Mutating a minibinder against a Treponema winged helix domain

The target was an ArnR1-like winged helix-turn-helix domain-containing protein from Treponema.

Target sequence: MTIADFVNEIMELFIKSASRPDDVLLVRDIFNKFSISQGSEKHLNFIKAVETLKSQGYISIEKRAAGLECLVLTTKGFESIKKVKRILCRSKIL

Starting binder: MSKREKRKEEFERLLEEGGPLLLMMMLADAVDELAQKKEIDEELLEEINVYIEVLEEYAERSETVKHFLETIKEEVEEIEEELESQ

Modelled complex:
Amino acid sequence: MTIADFVNEIMELFIKSASRPDDVLLVRDIFNKFSISQGSEKHLNFIKAVETLKSQGYISIEKRAAGLECLVLTTKGFESIKKVKRILCRSKIL
Amino acid sequence: MSKREKRKEEFERLLEEGGPLLLMMMLADAVDELAQKKEIDEELLEEINVYIEVLEEYAERSETVKHFLETIKEEVEEIEEELESQ
């Protein structure tokens, strides 16, 4: 999986699961879903994808109880997803 | 222009690294910002045009991107007409 693949998959997971901002994805669930091994090339590409999404303000990173890391959908990320969906819905109707 | 070319190369790299969804989100945000201005922000409009140019290179491979761009271009034209009529 490339950096682009991870960016797309992370945002698709939020699209499927989030009905509001501040929804979370557990990093370990992503590792399990995509069979990411610590220190692998997949792991490096995942880190870079997260950094890209974070730098644009679409997600944040939180560390919760027991060191459980989460990706958190920001208000900006949620609103941007909605804008893309609206535009795609409009284009498909015509 | 050197500034315009640097932005285009940056967006091409982001498209390669993040795929079309990331750039589509960024473009939608920029168009929404343009619509919120009281007058045409020419620098923002130029940036929007660079996003469109980069995504058009991808549109031959993706009907989703092609349709997204068709709608975005219509929305930009609507915004420009609205702001010019004020």
């Amino acid at each position: 999986m490339t950096i682009a693949d991870f960016v797309n998959e992370i945002m698709e997971l939020f699209i499927k699961s989030a009905s509001r901002p501040d929804d979370v994805l557990l990093v370990r669930d992503i590792f399990n879903k995509f069979s990411i091994s610590q220190g692998s090339e997949k792991h490096l590409n995942f880190i870079k994808a997260v950094e890209t999404l974070k730098s644009q303000g679409y997600i944040s990173i939180e560390k919760r109880a027991a060191g459980l890391e989460c990706l958190v959908l920001t208000t900006k990320g949620f609103e941007s997803i909605k804008k893309v969906k609206r535009i795609l819905c409009r284009s498909k109707i015509l | 222009m050197s500034k315009r070319e640097k932005r285009k190369e940056e967006f091409e790299r982001l498209l390669e690294e993040g795929g079309p969804l990331l750039l589509m989100m960024m473009l939608a945000d920029a168009v929404d910002e343009l619509a919120q201005k009281k007058e045409i922000d020419e620098e923002l409009l130029e940036e929007i045009n660079v996003y469109i140019e980069v995504l058009e290179e991808y549109a031959e491979r993706s009907e989703t991107v092609k349709h997204f761009l068709e709608t975005i271009k219509e929305e930009v034209e609507e915004i420009e007409e609205e702001l010019e009529s004020q």

Nothing here was measured: every structure and every effect on binding is a computed prediction.

The first mutant combined M26F, E74P and E75R. The binder's M26, in helix 2, had rested against target Q56 and Y58 and hydrogen-bonded to Y58 through a backbone atom. In helix 4, E74 had formed a salt bridge with target R90, and E75 with R86 and R90. The way I read the prediction, the trio was a large loss for binding. F26 kept the packing without the hydrogen bond, and the salt bridges to both arginines vanished. Proline can disrupt a helix and R75 may have repelled the arginines, but no one mutation could be blamed.

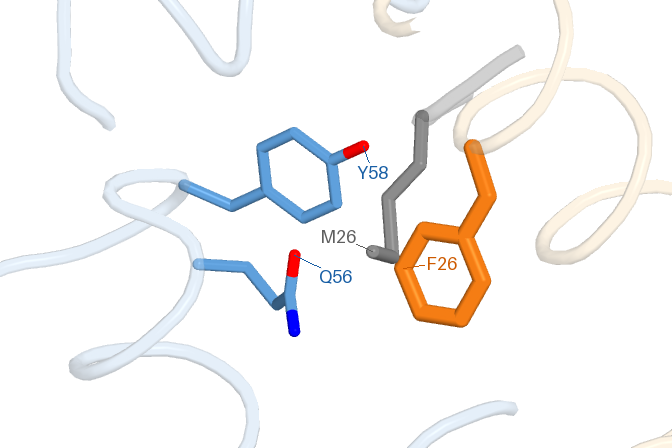
M26F beside target Q56 and Y58, with the old side chain gray, the new one orange and target residues blue. Each close-up shows one of several predicted models, with close polar atoms joined by dashes; the text counts only contacts that most of the models share.

Next came E17D, F68Y and E78M. The backbone of E17, in helix 1, had hydrogen-bonded to that of target A4. In helix 4, F68 had lain against target V84, I87 and L88, and E78 had paired with R90. Once these were introduced, the modelled binder became neither tighter nor weaker. D17 only grazed the target and M78 let go, but Y68 covered the same hydrophobic patch, suggesting that either aromatic ring would serve.

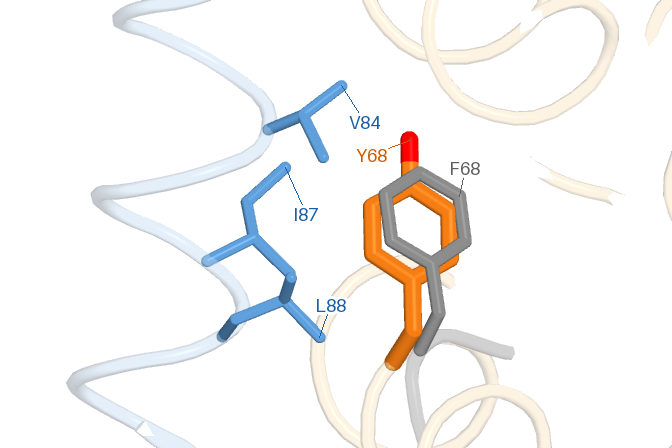
F68Y with target V84, I87 and L88.

Another mutant carried L22Q, A28R and E74L. In helix 2, L22 had leaned on target Y58 and A28 had brushed K83, V84 and I87, while E74 had paired with R90. Following these mutations, the binder was predicted to bind far more weakly. No reliable pose emerged, so there were no contacts to interpret. A bulky, positive arginine near target K83 was one plausible problem, and losing the leucine was another.

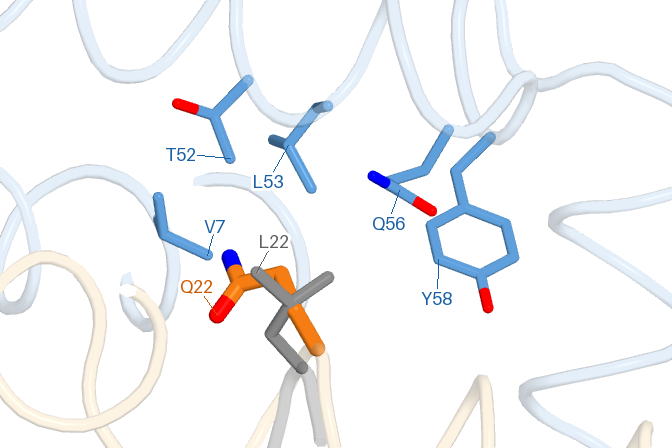
L22Q laid onto the earlier design's pose, with target V7, T52, L53, Q56 and Y58.

E9R reversed the charge of a helix 1 residue with no lasting target contact. It likely left complex formation unaffected. R9 stayed clear of the target too, which probably explained the indifference.

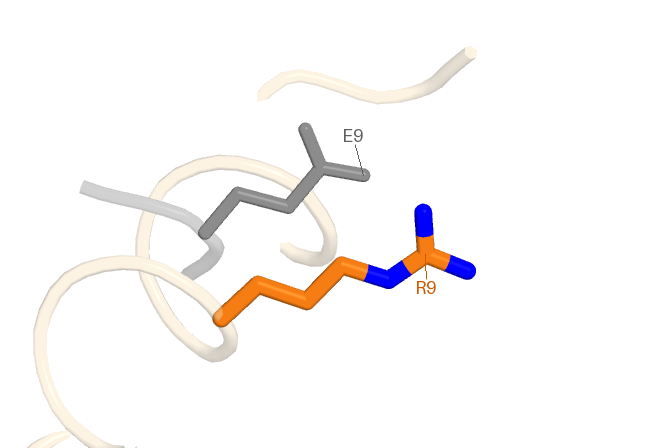
E9R, with no target residue close enough to draw.

L22W, A28G and D32G all fell in helix 2. L22 had touched target Y58, A28 had skimmed the surface around K83, and D32 had formed a salt bridge with that lysine. These mutations were expected to lower affinity. W22 reached target V7, T52 and Q56 instead of Y58, and new hydrogen bonds formed to N8, but the D32 salt bridge and the binder's hydrogen bonds to A4 and Y58 disappeared. The large ring may have shifted the binder, and the glycines may have loosened its helix.

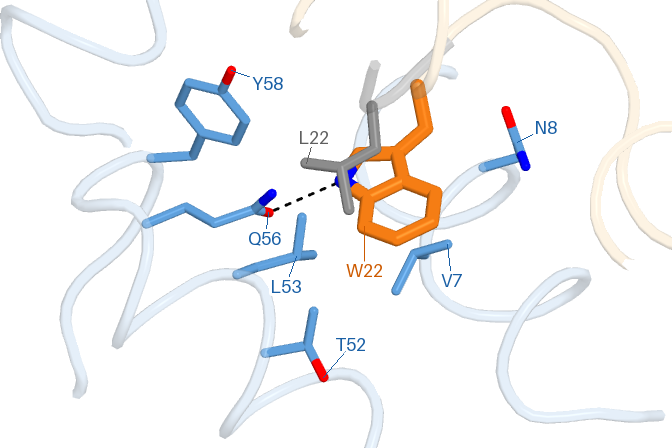
L22W with target V7, N8, T52, L53, Q56 and Y58.

T71L replaced a helix 4 threonine that had sat against target I87 and R90. As I saw it, this was a large predicted loss for binding. L71 retained only I87, while binder E74 lost target R90, E75 lost R86, and M25 slipped off M11. A larger, purely nonpolar side chain apparently suited this spot poorly.

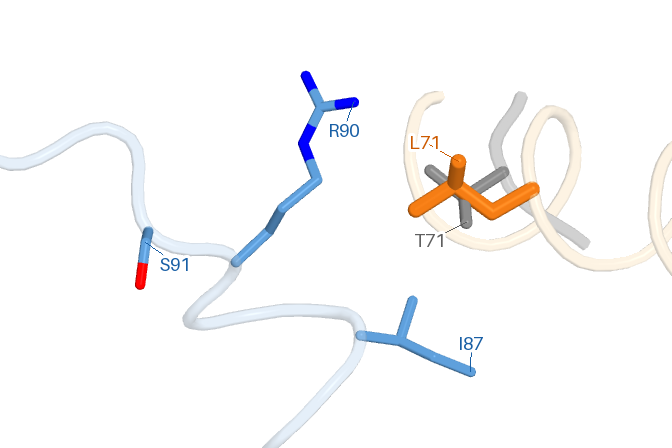
T71L with target I87, R90 and S91.

E17M, A28G and E75R were tried together. E17 had bonded to the backbone of target A4, A28 had lain lightly near K83, and E75 had paired with R86 and R90. With these in place, the binder became weaker in the model. M17 kept the backbone bond, but R75 found no steady partner and binder I72 came off target I87. Charge repulsion or a more flexible helix 2 could have been responsible.

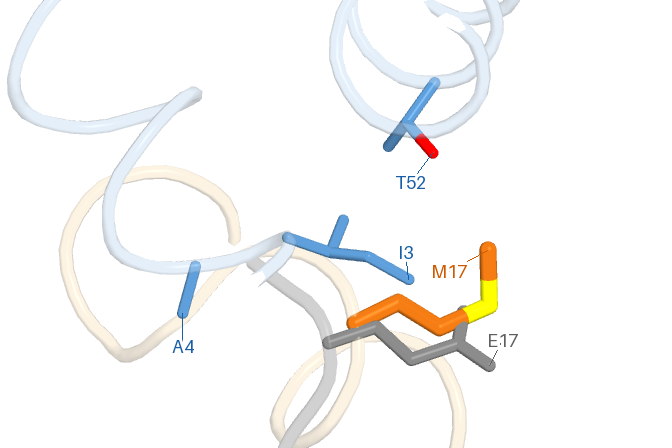
E17M with target I3, A4 and T52.

The next mutant had E17I, T71S and E75I, at positions that had contacted target A4, I87 and R90, and R86 and R90, respectively. Afterwards, the binder was predicted to bind about as strongly as before. I17 kept the backbone bond and added packing on target I3, S71 hydrogen-bonded to the target backbone at I87 and to S91, and I75 rested against R90. These contacts may have offset the lost E75 salt bridges, or those bridges mattered little.

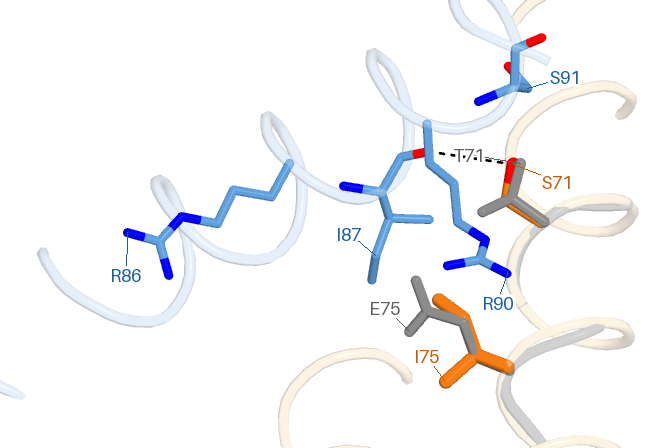
T71S and E75I with target R86, I87, R90 and S91.

D29F was combined with T71I and E75D. D29, in helix 2, had hydrogen-bonded to target Y58 and S80 and paired with K83; T71 had touched I87 and R90, and E75 both arginines. The combination likely disfavored complex formation, and heavily. F29 traded its polar network for contact with target K76, I71 kept the old packing, and D75 held only R90. I suspected the loss of that network, though position 71 had also turned nonpolar again.

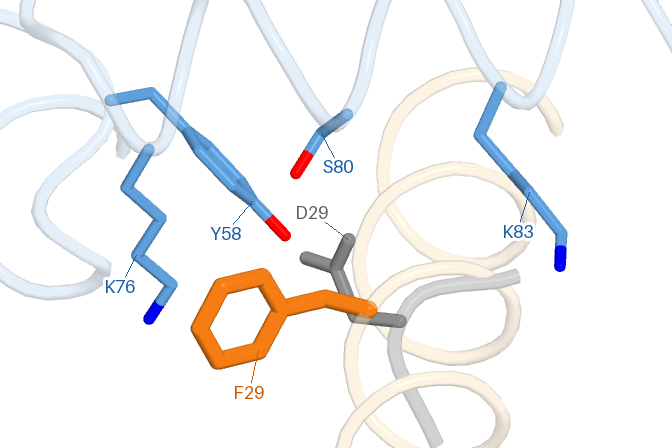
D29F with target Y58, K76, S80 and K83.

E75W put a large aromatic ring where glutamate had paired with target R86 and R90. It was expected to leave affinity intact. W75 settled against target I87, and binder E74 and E78 lost their salt bridges too. This cluster of charge pairs thus looked dispensable, at least with new packing in its place.

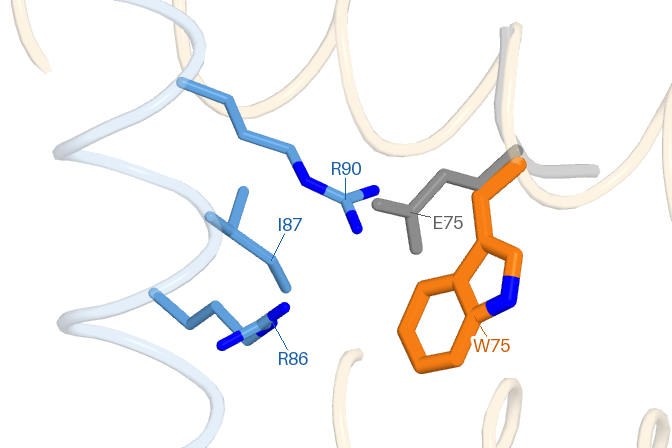
E75W with target R86, I87 and R90.

F68K swapped the ring that had covered target V84, I87 and L88 for a lysine. To my eye, the prediction showed a large loss for binding. K68 reached only L88, and binder T64 lost its hold on that residue. A flexible, charged side chain was presumably a poor cover for a hydrophobic patch.

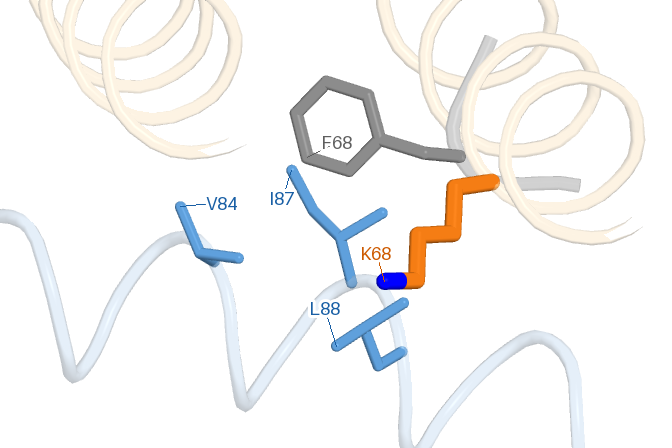
F68K with target V84, I87 and L88.

E75D, now alone, shortened the acid that had paired with target R86 and R90. Once it was introduced, the predicted binding was neither tighter nor weaker. D75 kept R90, while binder E74 and E78 lost it at no apparent cost. That pointed to D29F or T71I as the trouble in the earlier combination.

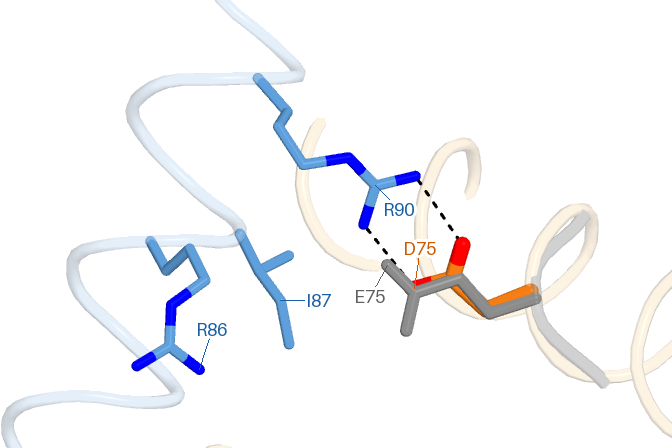
E75D with target R86, I87 and R90.

T71N changed the threonine beside target I87 and R90 to asparagine. Following this mutation, the binder was predicted to bind more strongly, and it became the best design so far. N71 kept the packing and added a hydrogen bond to the backbone of I87, which leucine and isoleucine side chains cannot do. Serine had made such a bond without a net gain, though alongside other mutations, so the amide's reach or geometry may also have mattered.

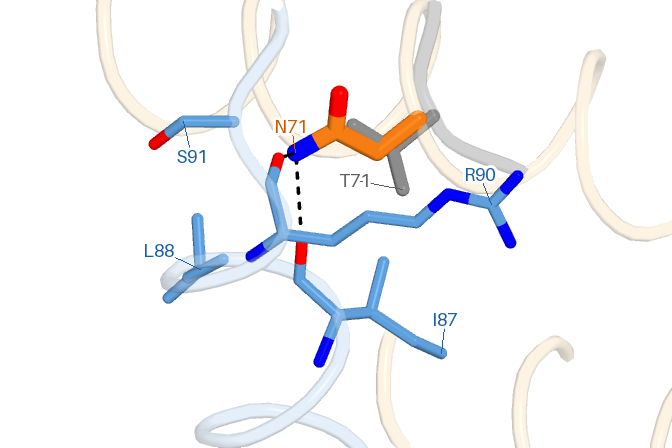
T71N with target I87, L88, R90 and S91.

E17K, L22Q and D29E were added to the T71N design. E17 had bonded to target A4, L22 had leaned on Y58, and D29 had engaged Y58, S80 and K83. The set likely disfavored complex formation by a wide margin. All three new residues made only glancing contact, and binder M26 left target Q56 and Y58. L22Q had now appeared in two badly weakened predictions, hinting that Y58 needed a hydrophobic neighbor, though it was never tested alone.

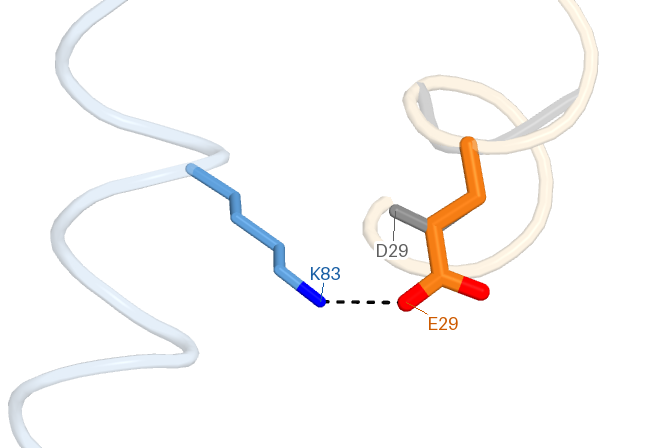
D29E with target K83, the old binder laid onto the new pose.

E16N, D29E and E78I came next. E16, in helix 1, had grazed target A4, D29 had bonded to Y58, S80 and K83, and E78 had paired with R90. They were expected to leave affinity about where it was in the best design so far. N16 and I78 hardly met the target, while E29 kept the hydrogen bonds to Y58 and S80 without the K83 salt bridge. Those hydrogen bonds seemed to matter more, and D29E alone was unlikely to explain the previous loss.

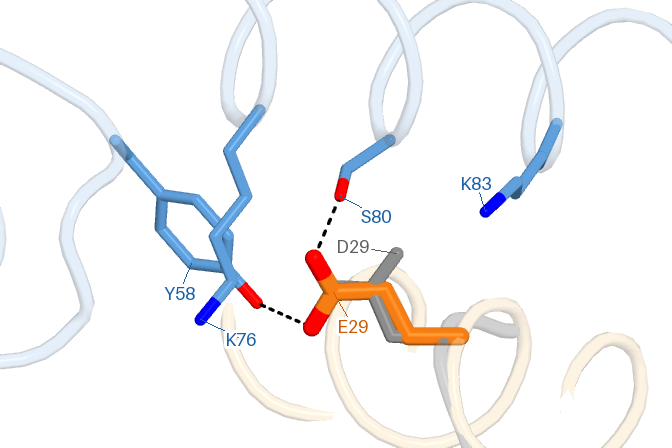
D29E with target Y58, K76, S80 and K83.

The T71N design then received E17N, L44I and E46M. E17 had made its backbone bond to target A4, while L44 and E46, in helix 3, had no lasting target contact. The way I saw it, this was a predicted gain for binding, and all three were carried forward. N17 kept the same bond, and I44 and M46 stayed off the target. The contacts did not explain the gain, nor could any one mutation be credited.

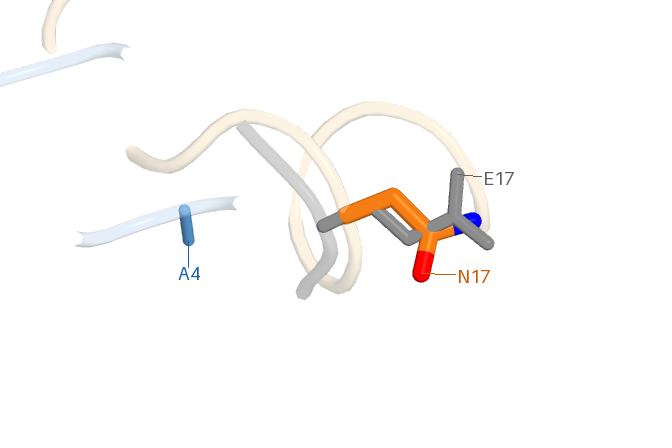
E17N with target A4.

G18A, E43D and I72A were made on that new design. G18, in helix 1, had brushed target A4 and V7, E43 in helix 3 had been out of contact, and I72 in helix 4 had pressed against I87. With these introduced, the modelled binder was neither tighter nor weaker, so they were not kept. A18 and A72 touched the target only lightly, D43 stayed away, and binder N17 lost its bond to A4. Binder A28 gained contact with target V84, perhaps compensating.

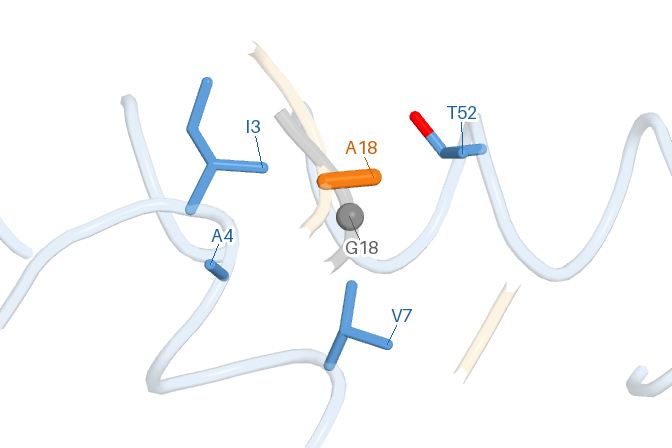
G18A with target I3, A4, V7 and T52.

The best design overall carried E17N, L44I, E46M and T71N, and was predicted to bind better than the start, with a confidently modelled interface.

Final binder: MSKREKRKEEFERLLENGGPLLLMMMLADAVDELAQKKEIDEEILMEINVYIEVLEEYAERSETVKHFLENIKEEVEEIEEELESQ

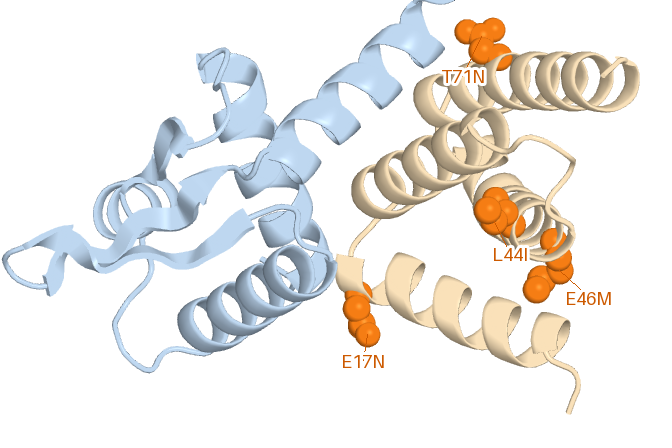
The final complex, with the target pale blue, the binder pale orange and the side chains that differ from the start as orange spheres.

For this target, the predictions favor an interface carried by binder helices 2 and 4. In helix 2, hydrophobic L21, L22, M25 and M26 cover target M11, Q56, Y58 and V84, an acid at 29 hydrogen-bonds to Y58 and S80, and D32 pairs with K83. In helix 4, they favor an aromatic ring at 68 over target V84, I87 and L88, and asparagine at 71 to reach the backbone of I87. Position 17 contacts the target mainly through its backbone and accepts varied side chains, while the salt bridges from 74, 75 and 78 look individually expendable.

The clearest things to avoid are lysine at 68 and leucine at 71. On weaker evidence, since they were tried only in combinations, the predictions also discourage glutamine or tryptophan at 22, glycine or arginine at 28, phenylalanine at 29, isoleucine at 71, proline at 74, and arginine at 75 opposite the target's own arginines.